A tryptophan on a helix, with two loop tyrosines and a helical arginine sharing the same surface, gave this binding site its character. The target was a YHS domain-containing (seleno)protein from Marinobacter, possibly a single domain of it, and the binder was a nanobody of 118 residues. All structures and binding effects described here were predicted by computation, and none was measured.

Target sequence: MGVTWRFASAENRAKFETNPEAYAPVYGGYCAWAVSQGYLAKGDPKHWTVRDGKLYLNYNQDIQDRWLADTENFIRLGNENWPAVLER

Starting nanobody: QVQLVESGGGLVQAGGSLRLSCAASGSSISIYVMGWYRQAPGKQRDFLAVINVGGTITYADSVKGRFTISRDNAKNTAYLQMNSLKVEDTAVYYCAATDFTEEITDYWGQGTQVTVSS

Predicted starting complex, target first:
Amino acid sequence: MGVTWRFASAENRAKFETNPEAYAPVYGGYCAWAVSQGYLAKGDPKHWTVRDGKLYLNYNQDIQDRWLADTENFIRLGNENWPAVLER
Amino acid sequence: QVQLVESGGGLVQAGGSLRLSCAASGSSISIYVMGWYRQAPGKQRDFLAVINVGGTITYADSVKGRFTISRDNAKNTAYLQMNSLKVEDTAVYYCAATDFTEEITDYWGQGTQVTVSS
Repeated sequence: MGVTWRFASAENRAKFETNPEAYAPVYGGYCAWAVSQGYLAKGDPKHWTVRDGKLYLNYNQDIQDRWLADTENFIRLGNENWPAVLER
Repeated sequence: QVQLVESGGGLVQAGGSLRLSCAASGSSISIYVMGWYRQAPGKQRDFLAVINVGGTITYADSVKGRFTISRDNAKNTAYLQMNSLKVEDTAVYYCAATDFTEEITDYWGQGTQVTVSS
């Protein structure tokens, strides 16, 4: 089963297909909420969010909803933890 | 593995305060990210606050300045101090412990009702 992407519009999908490097997931594709908490967990491409031109993945729907409830703070924390969180 | 029981809910007038407790058993909370959430009827569950293992805290904007999360690992308990309560804070409040060992696993309590009257 391949990865399934969800785009907000046909325009966003066309932009992705033309320049996929611009849509590489932040945090190396790890779960954005987990990174905000100082941990690594798989990001699931089915649980994507595009915000300010950046692609974020989350672990599942419940985690994505949690992250979306305060996206600005979780992005701030995630950016503070990345890439140092890779050192374990 | 860990079992969580919330307490401290009840009926309170707008402007009042409540302190919720989340007592854990079966495992130490020292290894979990602890969080508080709430759900009003017919709505999705809302994030309120989390405190990670290292003590870093995040609040939802809607409760920042009014709610305070804390943990006491020696008592195996997490807390939510709720001040300046509003009618829109009426919900069932849930505590969760999140484990990141291999996959993200949440352990939830059964919830405690908070009702804020005008």

Residues are numbered sequentially along each chain, without an antibody numbering scheme. In the starting model, the nanobody's third binding loop, CDR3, lay against the target's tryptophan, W33, and its neighbours, while CDR2 and the framework met the target's R66 to L77 stretch. Each round made one or more replacements in the baseline, meaning the best design up to that point.

Round 1 introduced N52M, Y59Q and F100L, and once they were in the sequence, predicted affinity was far lower. The binder's F100 had rested against target W33, A34, Q37 and Y39, whereas its N52 and Y59 had only grazed the surface. The variant could not be placed reliably. Loss of the aromatic ring at 100 was a plausible cause, but the three effects could not be separated.

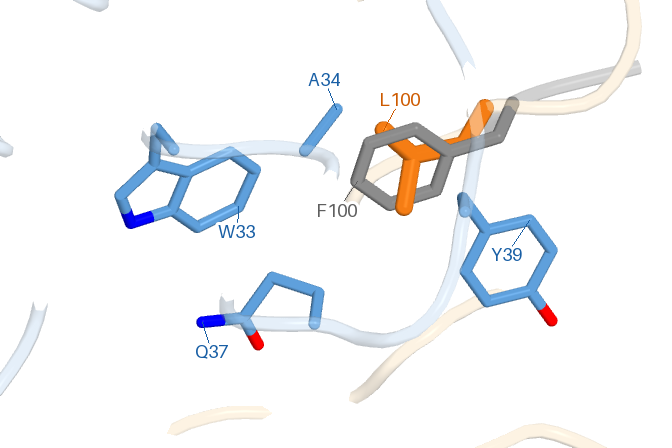
F100L is shown with the old side chain in gray, the new one in orange, and target W33, A34, Q37 and Y39 in blue. Throughout, dashed lines are the polar contacts of just the one model drawn; the text counts only contacts that most of the models share.

When it came to D106L, in round 2, modelled binding got much worse. D106 in CDR3 had formed a salt bridge with target R66. Leucine has no charge to offer an arginine, and no dependable complex emerged. Since this replacement stood alone, it suggested that the charge pair helped anchor the loop.

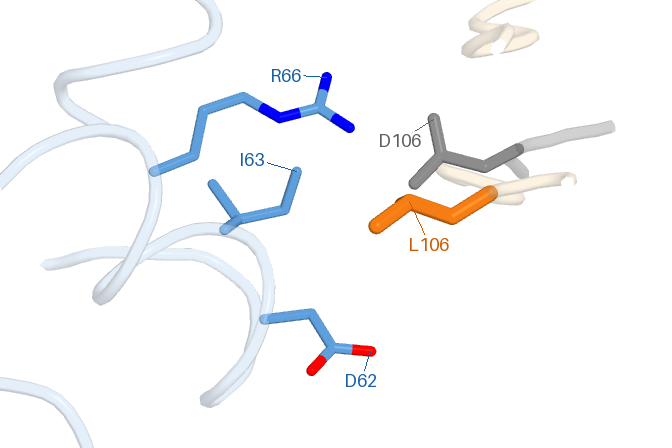
D106L is shown beside target D62, I63 and R66.

In round 3, V53T and E103G together were predicted to improve binding. V53 in CDR2 had only brushed target Y39, and threonine, similar in shape but bearing a hydroxyl, made a hydrogen bond to it. In CDR3, glycine gave up the hydrogen bond and packing between E103 and target Y59. Either the new bond or a more flexible loop could have been responsible, and both replacements entered the baseline.

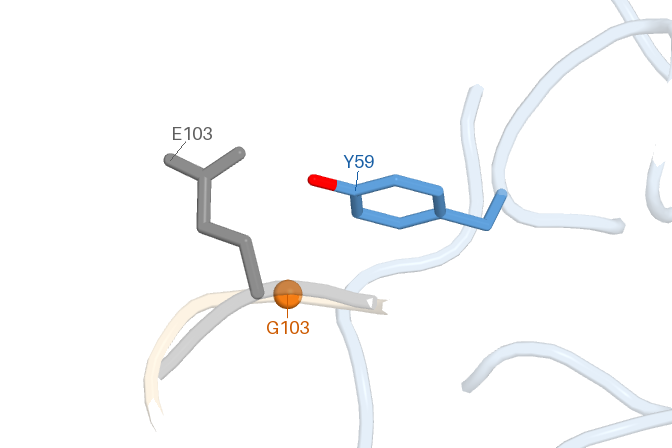
E103G is shown next to target Y59.

V33Q and I104W, in round 4, were expected to weaken binding greatly. V33 in CDR1 had lightly touched target Q37 and Y39, while I104 in CDR3 had nestled against target A41, Y59 and I63. The variant had no trustworthy binding arrangement. Tryptophan may have been too bulky for that hydrophobic patch, although the glutamine could also have contributed.

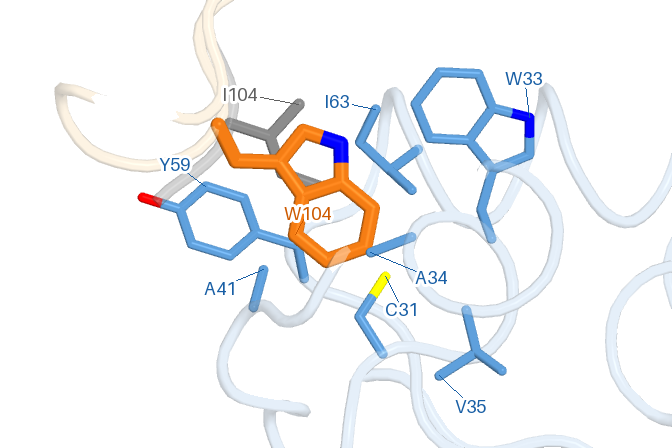
I104W is laid onto the earlier design's pose, near target W33, A41, Y59 and I63.

The round 5 variant, with N52R, F100L and D106F, bound far worse in the prediction. It could not be positioned with confidence, so its new contacts were unknown. N52 had made only glancing contact with target Q37, but the other replacements removed both the ring beside target W33 and the charge paired with target R66, which seemed the likelier losses.

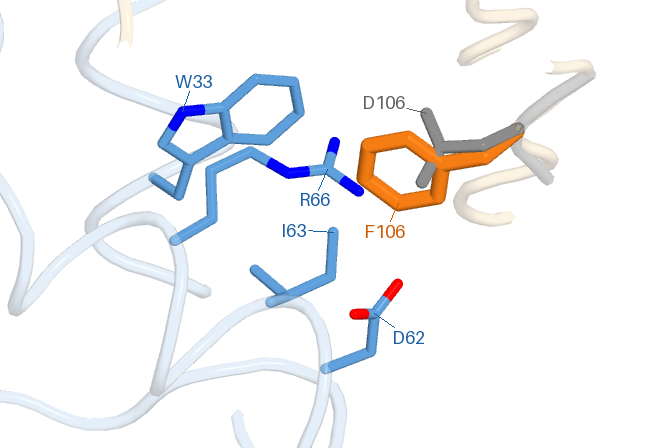
D106F is overlaid on the earlier design's pose, with target W33, D62, I63 and R66.

With F100Q alone in the sequence, in round 6, computed affinity was much lower. Glutamine still reached target A34 and Y39 but lost the phenylalanine's contacts with W33 and Q37. A flexible, polar side chain apparently could not stand in for a flat, nonpolar ring on this aromatic part of the target.

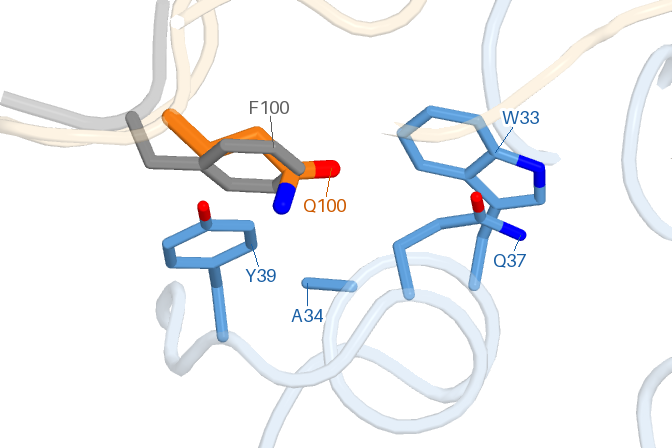
F100Q is shown among target W33, A34, Q37 and Y39.

As for Y59E and I104D, in round 7, predicted binding fell sharply. The binder's Y59 had no steady partner in the baseline, whereas I104 lay on target A41, Y59 and I63. No reliable complex was found. Burying a carboxylate on a largely nonpolar patch is costly, which made the aspartate the stronger suspect.

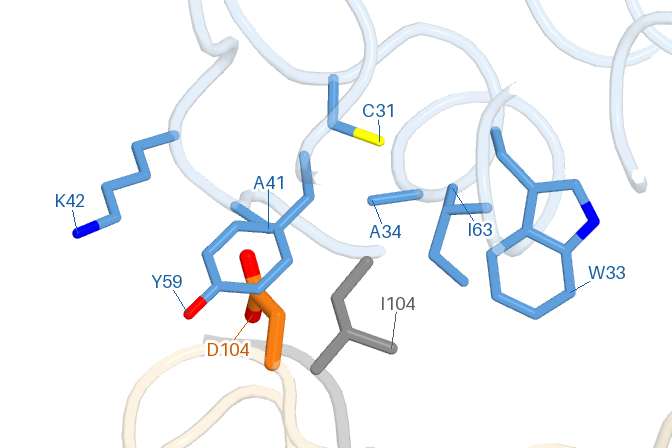
I104D is shown with target residues including W33, A41, Y59 and I63.

Round 8 paired T98Q with I104V, a combination predicted to impair binding severely. In CDR3, glutamine kept the threonine's contact with target W33 and added hydrogen bonds to W33 and R66. Valine, one carbon smaller than isoleucine, held on to target Y59 and I63 but lost A41. The added bonds may have failed to repay the lost packing, or the glutamine may have carried a cost of its own.

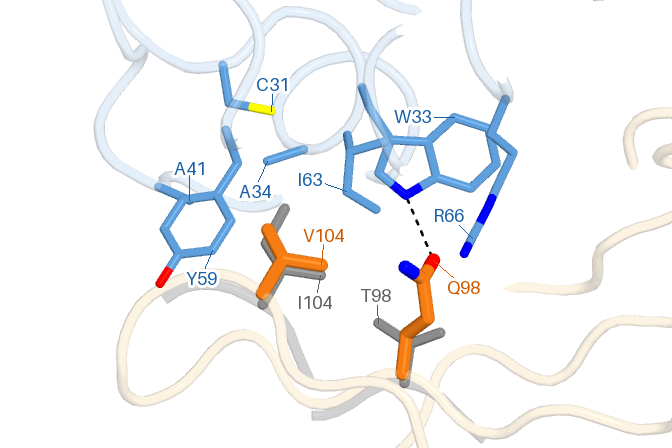
I104V and T98Q are shown near target W33, A41, Y59, I63 and R66.

In round 9, V33F was expected to weaken binding. Where valine had skimmed target Q37 and Y39, phenylalanine pressed against Y39, and framework Q44 and F47 gained contacts with target A69 and L77. However, T53 lost its hydrogen bond to target Y39, and F100 lost touch with target Q37. The larger ring seemed to gain its contact at its neighbours' expense.

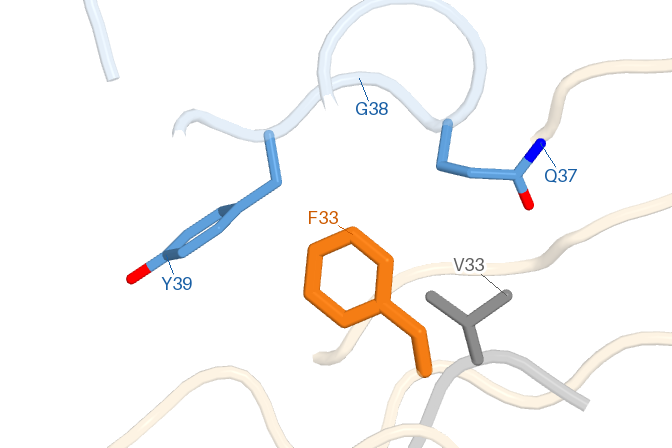
V33F is shown beside target Q37, G38 and Y39.

The N52E variant of round 10 bound the target worse in the model. This CDR2 position went from grazing target Q37 to leaning on Y39 and forming a salt bridge with R88. Framework contacts were gained too, but the hydrogen bond from T53 to target Y39 disappeared again. The recurrence hinted that this bond was worth more than the additions, and the round 3 design remained the baseline.

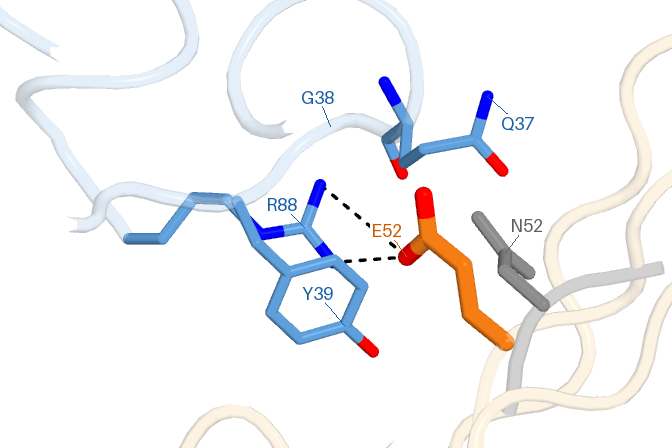
N52E is shown with target Q37, G38, Y39 and R88.

Once I57T, T58S and E102D were in the sequence, in round 11, predicted affinity was higher. In CDR2, the smaller S58 settled against target L77, which threonine had scarcely reached. Position 57 still had no steady partner, and position 102 still only brushed target Y59. Elsewhere, Q44 and F47 met target A69 and L77, and the binder's Y59 made a backbone hydrogen bond with target R76. A closer overall fit may have explained the gain, and all three replacements were carried forward.

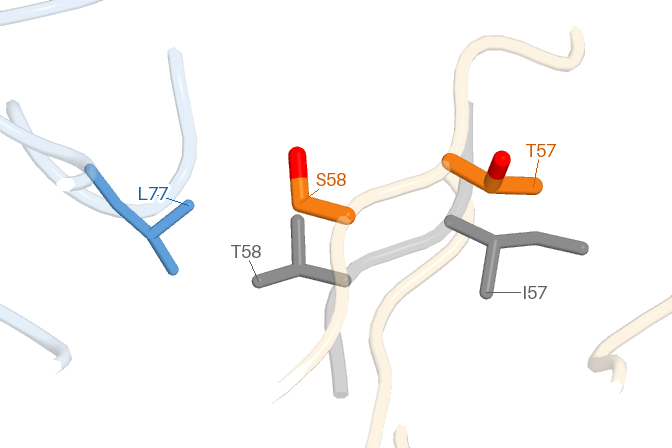
T58S and I57T are shown with target L77.

When it came to Y59E and I104F, in round 12, computed binding got far worse. Binder position 59 lost its backbone bond with target R76 and ended up just touching the acidic D70. Phenylalanine at 104 kept target W33, Y59 and I63 but lost A41. The nanobody also shifted, exchanging several other contacts, so neither replacement could be blamed alone.

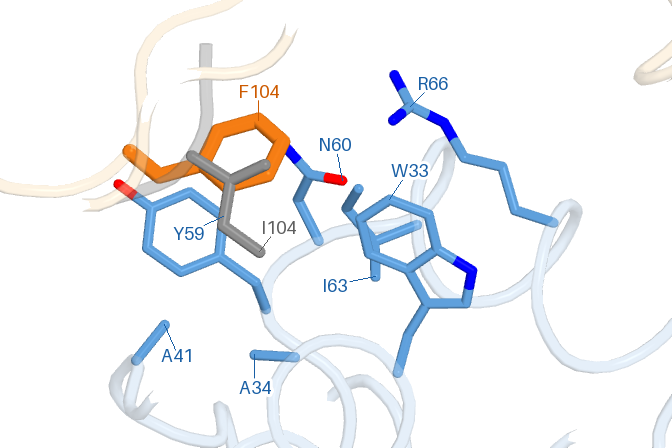
I104F is shown near target W33, A41, Y59 and I63.

T56D, in round 13, was predicted to improve binding. T56 in CDR2 had lacked a steady contact, whereas aspartate lay against target L77 in a repositioned complex. The binder's V33 now met target Q37, and framework Y37 and F47 engaged target R66, while contacts from Q44 to A69, F47 to L77 and N52 to Y39 lapsed. Aspartate is no natural partner for leucine, so the benefit may have come from the new seating as a whole. This design became the baseline.

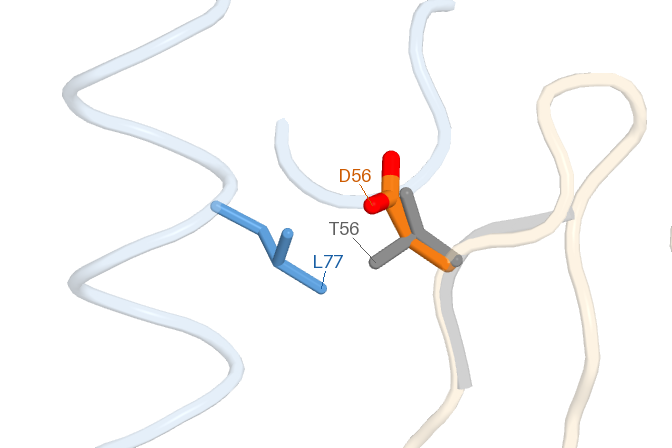
T56D is shown beside target L77, with the old binder laid onto the new pose.

Round 14 combined T57I, S58W and F100Y, which were expected to weaken binding greatly. T57, through the backbone, and S58 had both hydrogen-bonded to target N73. Both bonds vanished, and the bulky tryptophan lay on target Q37 and L77 instead of D70 and F74. Tyrosine at 100 gained a hydrogen bond to target W33 but no longer packed against W33 or Q37. Disruption of either loop could have accounted for the result.

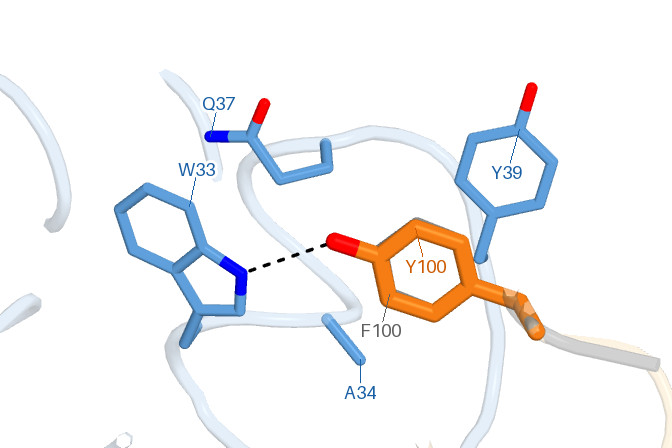
F100Y is shown among target W33, A34, Q37 and Y39.

The T53M and D106V variant of round 15 was predicted to bind much worse. T53 had by then only a light contact with target Y39, while D106 retained its salt bridge to target R66 despite the like charge of nearby D62. The variant found no convincing placement. This agreed with round 2, though the methionine's share was unknown.

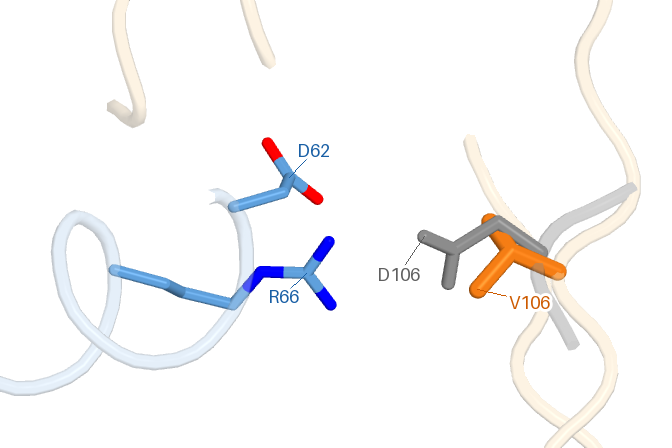
D106V is laid onto the earlier design's pose, beside target D62 and R66.

With Y59I, F100W and I104T in place, in round 16, modelled affinity was far lower. The binder's Y59 had made a backbone hydrogen bond with target D70, and F100 and I104 had both pressed on target W33 and its surroundings. No reliable structure showed what replaced these contacts. Enlarging one hydrophobic residue while making the other smaller and more polar plausibly spoiled their joint fit.

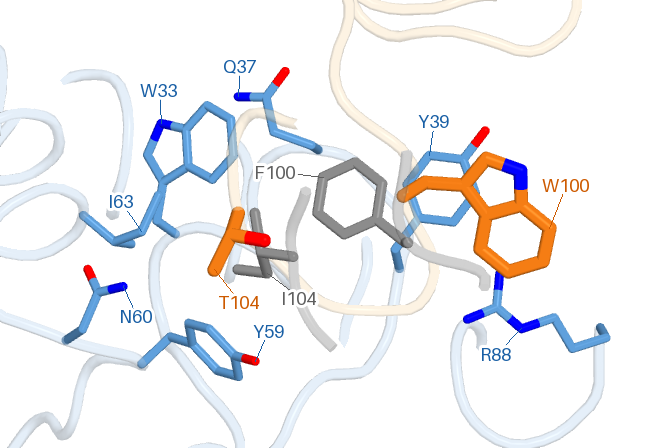
F100W and I104T are overlaid on the earlier design's pose, near target W33, Q37, Y39, Y59 and I63.

As for S58N and I104L, in round 17, predicted binding got much worse. Leucine kept all of the isoleucine's partners and added a backbone hydrogen bond with target Y59, so its contacts did not explain the drop. Asparagine at 58 left target D70, N73 and F74 for L77, while D56 lost target L77 and T57 lost its bond to target N73. Although T53 regained its bond to target Y39, the disturbance of CDR2 offered a possible explanation.

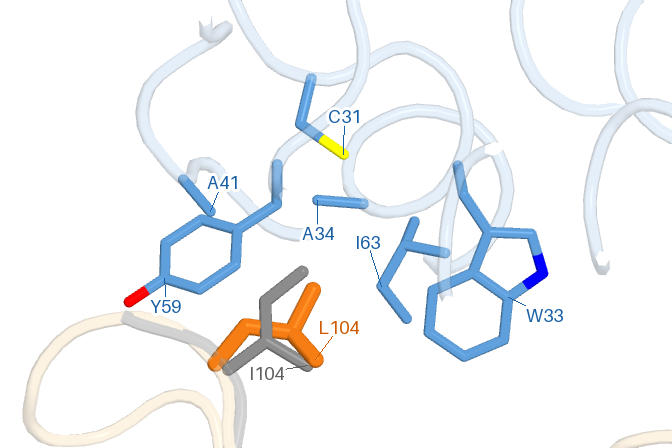
I104L is shown with target residues including W33, A41, Y59 and I63.

The best design overall was that of round 13, which carried V53T, T56D, I57T, T58S, E102D and E103G. It was predicted to bind far better than the starting nanobody, and its interface was modelled with confidence.

Final nanobody: QVQLVESGGGLVQAGGSLRLSCAASGSSISIYVMGWYRQAPGKQRDFLAVINTGGDTSYADSVKGRFTISRDNAKNTAYLQMNSLKVEDTAVYYCAATDFTDGITDYWGQGTQVTVSS

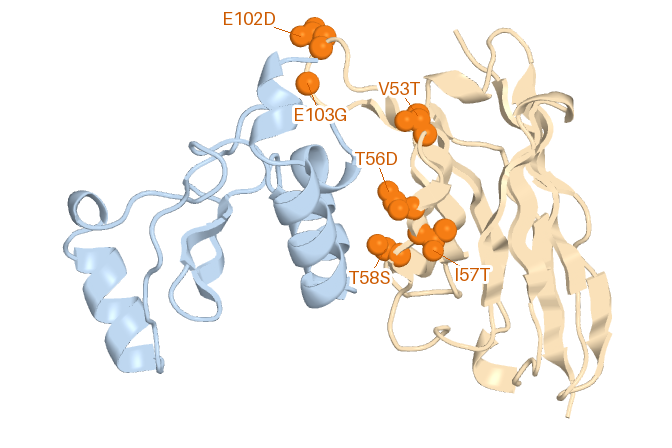
The whole final complex is shown with the target in pale blue, the binder in pale orange, and side chains that differ from the start as orange spheres.

Against this target, the predictions favored keeping three CDR3 side chains: phenylalanine at 100 against target W33, A34, Q37 and Y39, isoleucine at 104 against target W33, A41, Y59 and I63, and aspartate at 106 opposite target R66. Single replacements supported the choices at 100 and 106. Position 104 was only ever changed in company, but every variant that altered it fared far worse. Binder T98 added to the contact with target W33, framework Y37 and F47 flanked target R66, and framework K64 paired with target D70.

The favored CDR2 had small, polar side chains, namely T53, D56, T57 and S58, with positions 56 to 59 lying along target D70, N73, F74 and L77. Of those four, only D56 was tested alone, and the others arrived alongside G103 or D102. The predictions argued against removing the charge at 106, changing the size or polarity of 100 and 104, crowding target Y39 from positions 33 or 52, and, less certainly, enlarging 58. They favored preserving the fit of CDR3 while CDR2 was adjusted in small steps, and an extra hydrogen bond or salt bridge was not enough to ensure a gain.